Target (DUF3303 domain-containing protein, from Rhodospirillales): MKNYIATHSFFSEKLKADCFEAIGSMSEGEIASSMTGERAICQMTWHDGGIGMEMVCWWKAESPDAIIDQLGDMNSFFTTESKELDQTIDFNAMRG

Starting minibinder: SRSVAELLRNLLGRPPNYRSEEMRRDAAEVKEEFRRELAEGKLSPEEAEEALRQFAFYVNRGNPSDPELRAIAAEVRRAVEEVQ

Modelled complex:
């Protein structure tokens, strides 16, 4: 699997609100399962609590298409741009 | 004449292996129809929301990293914000 940074851009305030409501109705286990598949596994999601119109995710995935497939119904809330990054520097590991 | 809903239904019924040029042309047509129907008051809030959901699916299935498709999506977002 490769590392990707995926940026999700909401189309409207209403779709953003619907997305956060859908996520908020799920248990932590349901959220984790929905973001975990054979071909794509979300590692982290960063967002600003709904203030802006973007969320950023780190994925380990086979391809951008695998990320889109794993997102399923979430694809109706936002567009997704994925960029492959093949090098990693873990500064927390360096700090010890 | 066609509606934004009919355009999107037809596009989503096609295989998702479009070349970027074809996708750009089709997305631009959707954008223009979206703008026109919003300006004419022909889209209810519910219809506009459904069209945005379908357009998101369309862009995501195709080539969402293409700069021109991203620009078209941004124009659609702006048009929706102007009427909300």
């Amino acid at each position: 699997m490769k590392n990707y940074i995926a940026t999700h851009s909401f189309f409207s305030e209403k779709l953003k609100a619907d997305c956060f409501e859908a996520i908020g109705s799920m248990s932590e286990g349901e959220i984790a399962s929905s973001m975990t598949g054979e071909r794509a596994i979300c590692q982290m999601t960063w967002h600003d609590g709904g203030i802006g119109m973007e969320m950023v995710c780190w994925w380990k995935a086979e391809s951008p298409d695998a990320i889109i497939d794993q997102l399923g119904d979430m694809n109706s809330f936002f567009t997704t741009e994925s960029k492959e990054l093949d090098q990693t520097i873990d500064f927390n590991a360096m700090r010890g | 004449s066609r509606s934004v809903a009919e355009l999107l239904r037809n596009l989503l019924g096609r295989p998702p292996n479009y070349r970027s040029e074809e996708m750009r042309r089709d997305a631009a047509e959707v954008k223009e129809e979206f703008r026109r129907e919003l300006a004419e008051g022909k889209l209810s809030p519910e219809e506009a929301e459904e069209a945005l959901r379908q357009f998101a699916f369309y862009v995501n299935r195709g080539n969402p990293s293409d700069p021109e498709l991203r620009a078209i999506a941004a124009e659609v977002r702006r048009a929706v914000e102007e009427v909300q």

All structures and effects described here came from a structure prediction model, not from measurement, and real binding may differ.

## Variant 1: Asn63Leu

Asn63, in a loop of the binder, was replaced with hydrophobic leucine. It had no assignable contacts, because the starting design, which served as the first baseline, could not be placed reliably on the target. The binder bearing Asn63Leu was predicted to engage the target less tightly than the baseline did. Its placement was also uncertain, so no contact could explain the difference, and Asn63 stayed.

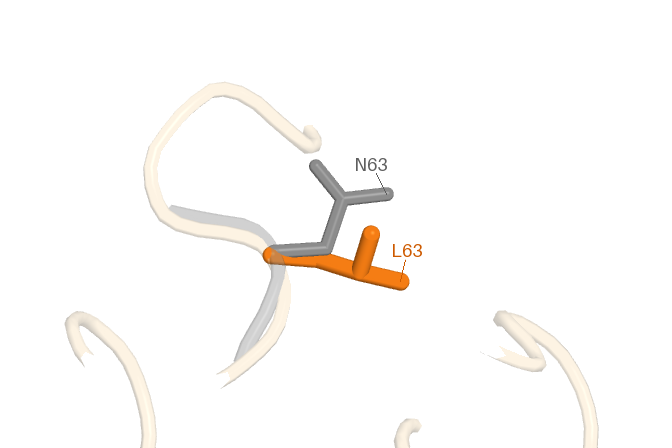
Binder replacement Asn63Leu, with the old binder overlaid on the new pose, the old side chain gray and the new one orange; target residues, blue in these close-ups, are too distant to appear. In every panel, a dashed line is a polar contact in that particular model; the text follows the consensus of the predictions, so the two can differ.

## Variant 2: Pro64Leu and Ala73Gly

The binder's loop residue Pro64 became leucine, and Ala73 in helix 4 became glycine. Neither had known partners on the target. The predicted affinity conferred by the pair trailed that of the baseline. No dependable binding mode emerged. Removing a proline and putting glycine in a helix both tend to loosen a backbone, which may have contributed, but their effects could not be separated. Both were dropped.

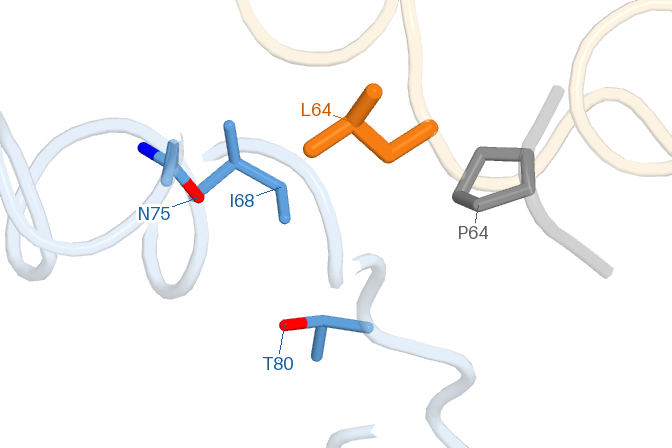
Binder replacement Pro64Leu, with target residues Ile68, Asn75 and Thr80.

## Variant 3: Asn60Ala and Arg70Glu

This variant removed the amide of Asn60 in binder helix 3 and reversed the charge of Arg70 in helix 4. What either touched was still unknown. With Asn60Ala and Arg70Glu in place, predicted binding fell. The complex remained too uncertain to show whether the missing amide, the new negative charge or both mattered. The baseline was unchanged.

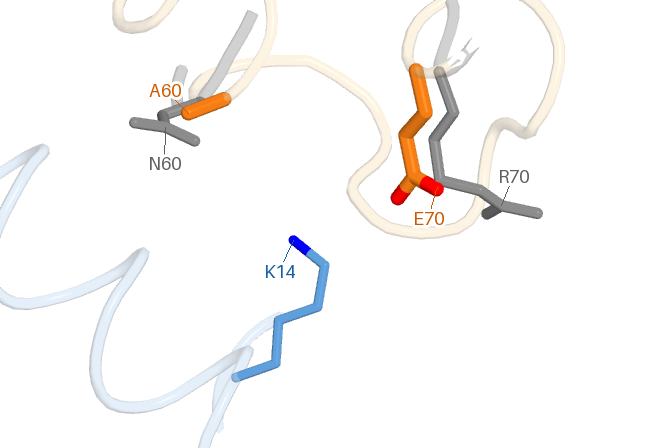
Binder replacements Asn60Ala and Arg70Glu, with target Lys14 and the old binder overlaid on the new pose.

## Variant 4: Pro64Arg and Ser65Arg

Two neighboring loop residues of the binder, Pro64 and Ser65, both without established contacts, became long, positively charged arginines. The binder bearing them was expected to hold the target less tightly than the baseline did. Again the model found no trustworthy arrangement, and the pair was discarded. Both variants that removed Pro64 had now fared worse, although each carried a second replacement.

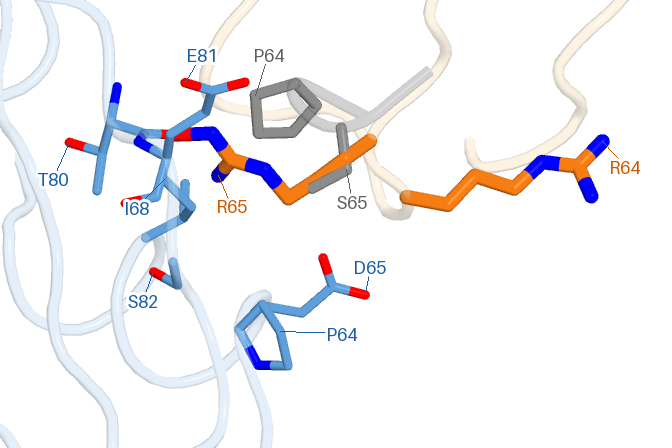
Binder replacements Pro64Arg and Ser65Arg, with target residues including Asp65, Glu81 and Ser82.

## Variant 5: Arg35Gln

Arg35 in binder helix 2, whose relation to the target was undefined, became neutral glutamine. The computed affinity conferred by Arg35Gln far exceeded that of the baseline. The binder now took up a defined position, with helix 3 lying against target Phe11, Asn75 and Ser76. Gln35 itself made no consistent contact with the target, so contacts did not explain the gain. An indirect effect on the binder's charge or helix arrangement was possible. This variant became the baseline.

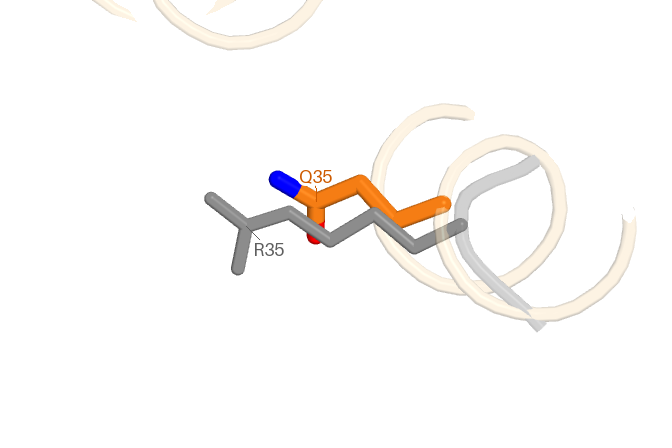
Binder replacement Arg35Gln, with no target residue near enough to show.

## Variant 6: Phe57Val

Phe57 in binder helix 3 rested against target Asn75 and Ser76, and was replaced with the smaller, branched valine. With Phe57Val in place, predicted binding fell sharply. The binder no longer had a well-defined position, so Val57 had no contacts to assess. The ring's broad surface may have helped to seat the binder while the rest of the sequence stood as it did here. Phe57 was retained.

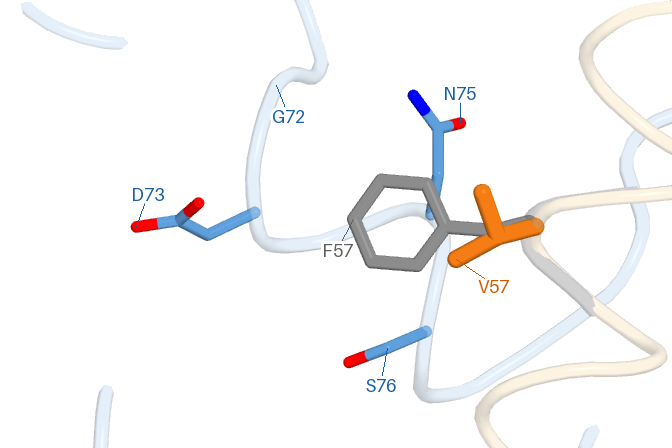
Binder replacement Phe57Val, with target residues Gly72, Asp73, Asn75 and Ser76.

## Variant 7: Ser65Gln

The binder's loop residue Ser65 formed a hydrogen bond to the backbone of target Ser82. Glutamine kept the position polar but lengthened the side chain. The binder bearing Ser65Gln was predicted to engage the target far less tightly than the baseline did. Its placement became unreliable. A longer side chain may have been unable to reproduce the short-range hydrogen bond, which this particular baseline seemed to depend on. The replacement was not kept.

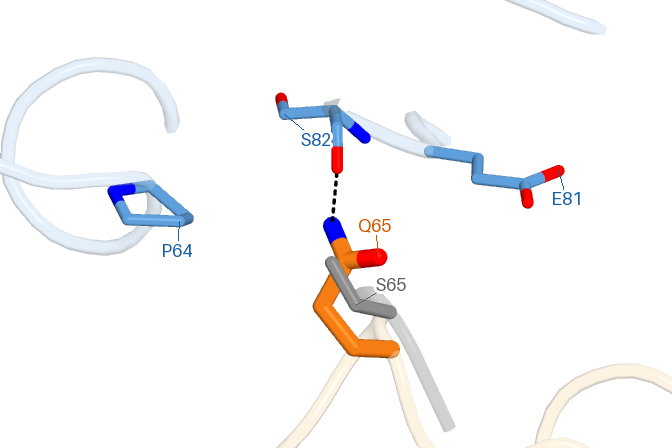
Binder replacement Ser65Gln, with target residues Pro64, Glu81 and Ser82.

## Variant 8: Met23Leu, Ala56Leu and Phe57Val

Met23 in binder helix 2 had no regular target partner. In helix 3, Ala56 sat against target Phe11 and Ser76, and Phe57 against Asn75 and Ser76. The modelled affinity conferred by Met23Leu, Ala56Leu and Phe57Val together trailed that of the baseline by a wide margin. No clear binding mode survived. Phe57Val alone had already caused a large loss on this baseline, so little could be learned about the two leucines. None of the three was carried forward.

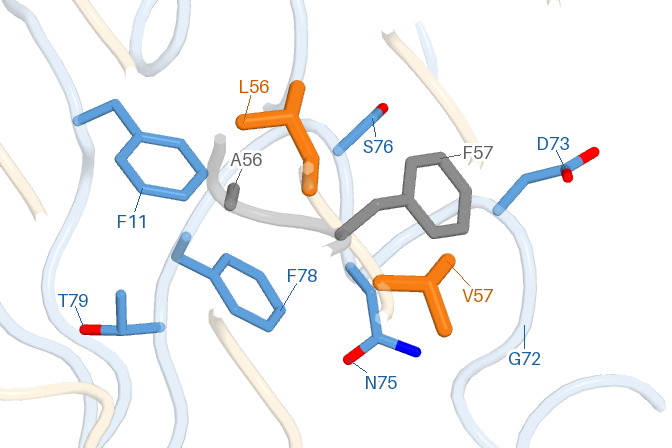
Binder replacements Ala56Leu and Phe57Val, with target residues including Phe11, Asn75 and Ser76.

## Variant 9: Ala56Leu and Val80Ile

Both replacements enlarged a hydrophobic binder side chain. Ala56 lay against target Phe11 and Ser76, while Val80 in helix 4 only grazed Phe11 and Ser12. With the two in place, expected binding fell steeply. The model could no longer position the binder with confidence. Crowding around target Phe11 was a plausible cause, but this variant could not assign it to either residue. The baseline stood.

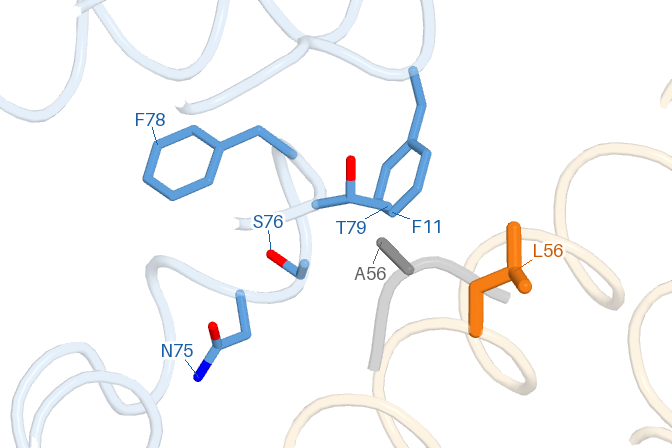
Binder replacement Ala56Leu, with target residues including Phe11, Ser76 and Thr79.

## Variant 10: Ala56Leu

Here Ala56Leu was the only replacement, putting a larger side chain where the binder's methyl group met target Phe11 and Ser76. The binder bearing it was predicted to grip the target much less tightly than the baseline did. The defined pose was lost, showing that this replacement alone could have accounted for the previous two outcomes. Alanine probably let helix 3 approach the target closely, leaving too little room for leucine. Ala56 stayed.

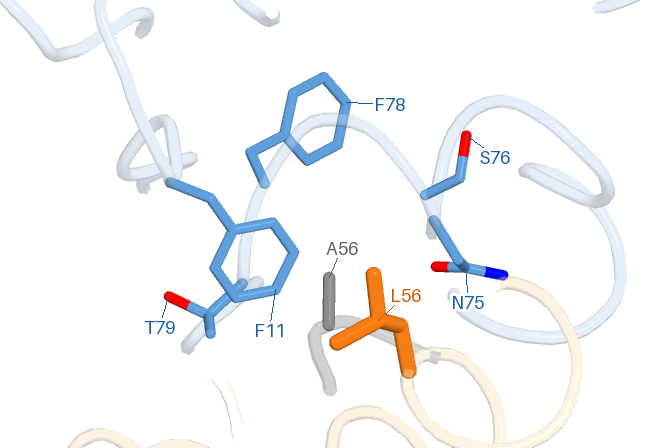
Binder replacement Ala56Leu, with target residues Phe11, Asn75, Ser76, Phe78 and Thr79.

## Variant 11: Ala74Leu

Ala74 in binder helix 4, which made no lasting contact with the target, became leucine. The predicted affinity conferred by Ala74Leu trailed far behind that of the baseline. The binder's position again became uncertain, although no direct contact of Ala74 had been at stake. The added bulk might have disturbed how helix 4 sat within the binder, but the contacts offered no explanation. Alanine was kept.

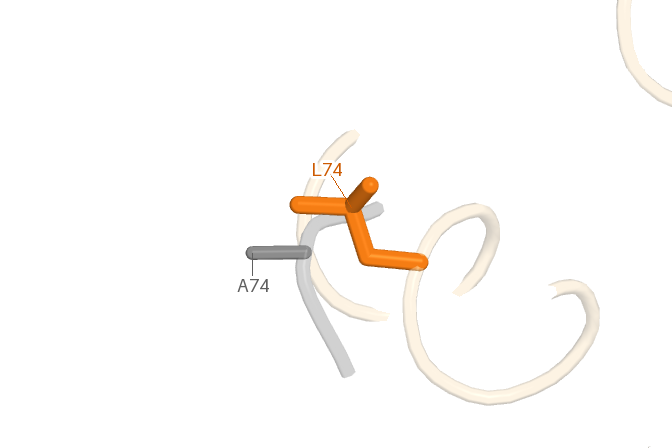
Binder replacement Ala74Leu, with no target residue within drawing range.

## Variant 12: Phe57Val and Ser65Gln

This variant combined two replacements previously tried singly. Binder Phe57 leaned on target Asn75 and Ser76, and binder Ser65 was hydrogen bonded to the backbone of target Ser82. With Phe57Val and Ser65Gln both in place, predicted binding rose.

Val57 touched only target Ser76, and Gln65 lightly brushed target Pro64, Ser82, Lys83 and Glu84. Other contacts disappeared: the salt bridge from binder Glu49 to target Lys14, the packing of binder Leu52 on target Leu15, and a hydrogen bond from binder Asn60 to target Asn75. These changes did not explain the improvement. Since each replacement alone had been very unfavorable, the benefit belonged to the combination, perhaps because together they allowed a slightly different fit. Both entered the baseline.

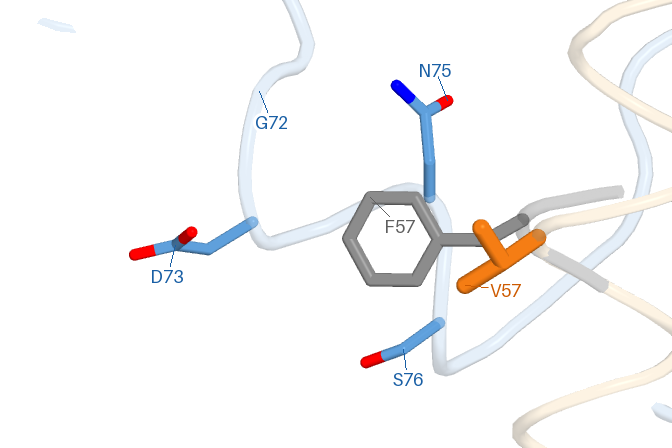
Binder replacement Phe57Val, with target residues Gly72, Asp73, Asn75 and Ser76.

## Variant 13: Ser44Thr

Ser44, in a binder loop with no persistent target contact, became threonine. The binder bearing Ser44Thr was expected to engage the target about as tightly as the baseline did. Thr44 likewise stayed out of the interface. Keeping the hydroxyl and adding a methyl group at such a site probably changed little, and the baseline retained serine.

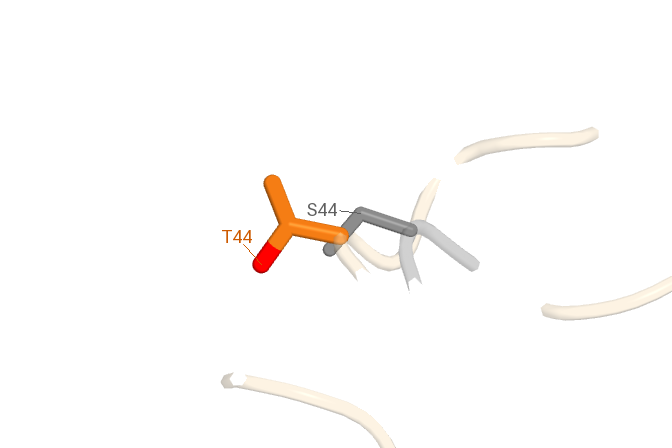
Binder replacement Ser44Thr, with no target residue close enough to appear.

## Variant 14: Ser3Pro, Glu32Asp and Glu82Ala

The replacements fell at Ser3 in binder helix 1, Glu32 in helix 2 and Glu82 in helix 4, none of which regularly touched the target. The computed affinity conferred by the three exceeded that of the baseline. The new residues made no stable target contacts either, so the gain was presumably indirect. Proline can suit the start of a helix, and alanine favors helices while here removing a negative charge, but no single replacement could be credited. All three were carried forward.

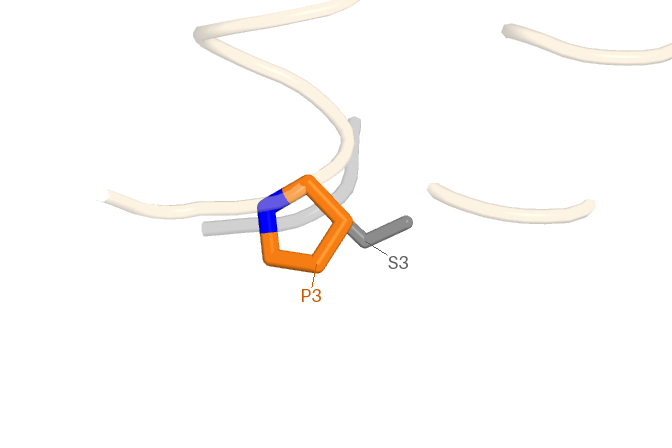
Binder replacement Ser3Pro, with no target residue nearby to draw.

## Variant 15: Arg9Gln and Ala74Leu

Arg9 in binder helix 1 became glutamine, and Ala74 in helix 4 became leucine. Neither original residue had a consistent partner on the target. With both in place, modelled binding fell a long way. The complex lost its defined arrangement, as it had with Ala74Leu alone on an earlier baseline. The leucine was therefore the likelier cause, and the effect of Arg9Gln remained unknown. Neither was adopted.

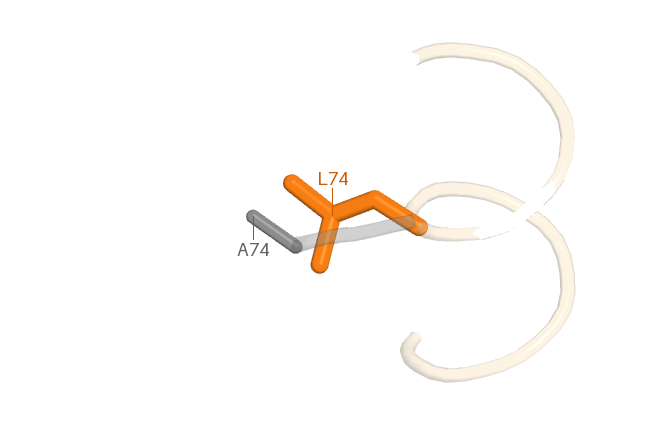
Binder replacement Ala74Leu, with no target residue near enough to show.

## Variant 16: Ala56Leu

Ala56Leu was tried on the current baseline, where binder Ala56 still met target Phe11 and Ser76 but now had valine beside it at position 57. The binder bearing Ala56Leu was predicted to engage the target far less tightly than the baseline did. No reliable pose remained. The same outcome in different sequence backgrounds strengthened the inference that this spot had room only for a small side chain. Ala56 was retained.

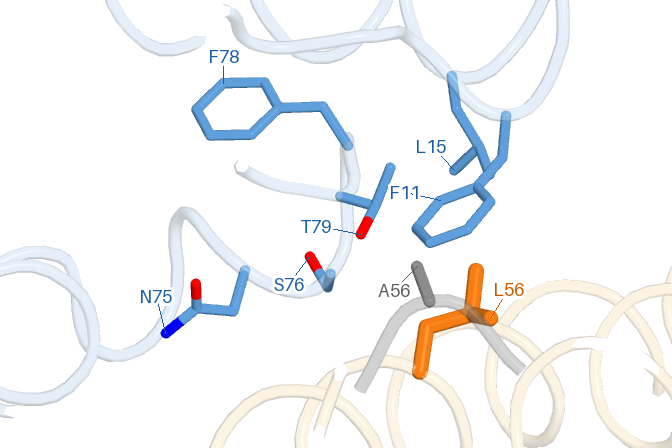
Binder replacement Ala56Leu, with target residues including Phe11, Leu15 and Ser76.

## Variant 17: Ser44Thr, Glu50Ala and Arg77Val

The binder's loop residue Ser44 and helix 3 residue Glu50 had no sustained target contacts, whereas Arg77 in helix 4 lay against target Phe11. The expected affinity conferred by Ser44Thr, Glu50Ala and Arg77Val trailed that of the baseline badly.

The binder shifted on the target. Thr44 and Ala50 remained outside the interface, and Val77 only skimmed target Phe11 and Ser12. Binder Pro64 gained packing on target Thr79, as did binder Gln65 on target Glu81. However, binder Glu49 lost its hydrogen bond to target Ser12 and its packing on Lys14, and binder Leu52 came away from target Phe11.

Valine may have been too short to cover the Phe11 ring as arginine's long side chain had. Ser44Thr had earlier made little difference, but a contribution from Glu50Ala could not be excluded. All three were dropped.

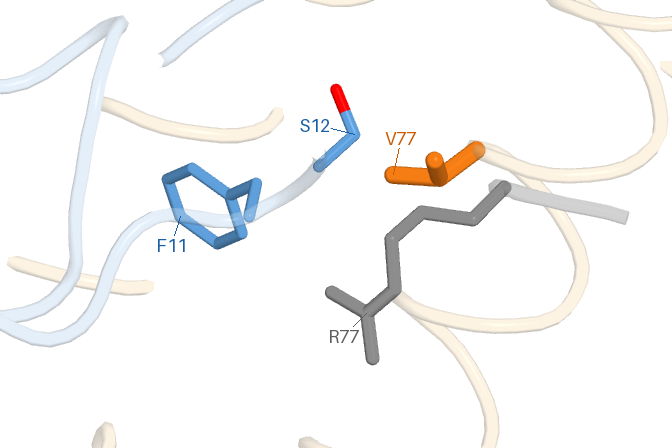
Binder replacement Arg77Val, with target residues Phe11 and Ser12 and the old binder overlaid on the new pose.

## The final design

The best design was variant 14, carrying Ser3Pro, Glu32Asp, Arg35Gln, Phe57Val, Ser65Gln and Glu82Ala. It was predicted to bind far better than the starting design, and its interface was modelled with confidence.

Final sequence: SRPVAELLRNLLGRPPNYRSEEMRRDAAEVKDEFQRELAEGKLSPEEAEEALRQFAVYVNRGNPQDPELRAIAAEVRRAVEAVQ

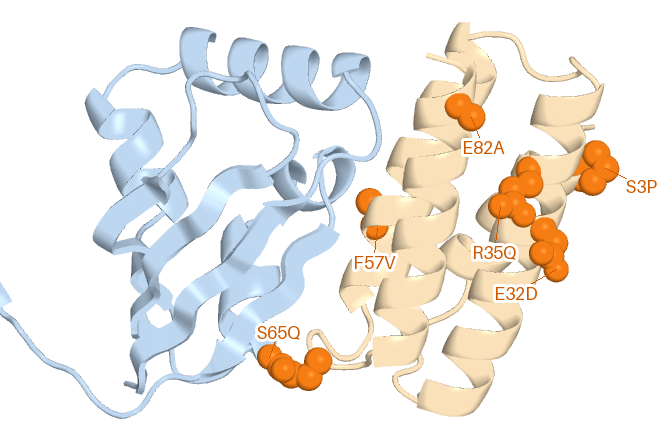
The whole final complex, with the target pale blue, the binder pale orange and the side chains that differ from the start as orange spheres.

## What the predictions favored for this target

The predictions favored a largely hydrophobic pocket around target Phe11, built from binder Leu52, Phe55 and Ala56 in helix 3 and Ala73, Val76 and Arg77 in helix 4. Position 56, which also met target Ser76, appeared to need a small side chain. A long one seemed preferable at 77, though that position was never changed alone.

Polar binder residues flanked this pocket. Glu49 hydrogen bonded to target Ser12 and packed on Lys14. Arg53 formed a salt bridge with target Asp18 and lay against Leu15 and Ser76. The amide of Asn60 suited the target's backbone, with hydrogen bonds at Asn75, Phe78 and Thr80. Further packing came from binder Val57 on target Ser76, Val59 on Thr79, Pro64 on the target's own Pro64, Arg70 on Glu81 and Val80 on Ser12. Most of these preferences were read from the modelled complex and were not tested singly.

Away from the interface, the predictions favored glutamine at binder position 35 and, as a group, Pro3, Asp32 and Ala82. They argued against leucine at 56 or 74, and against introducing Val57 or Gln65 without the other.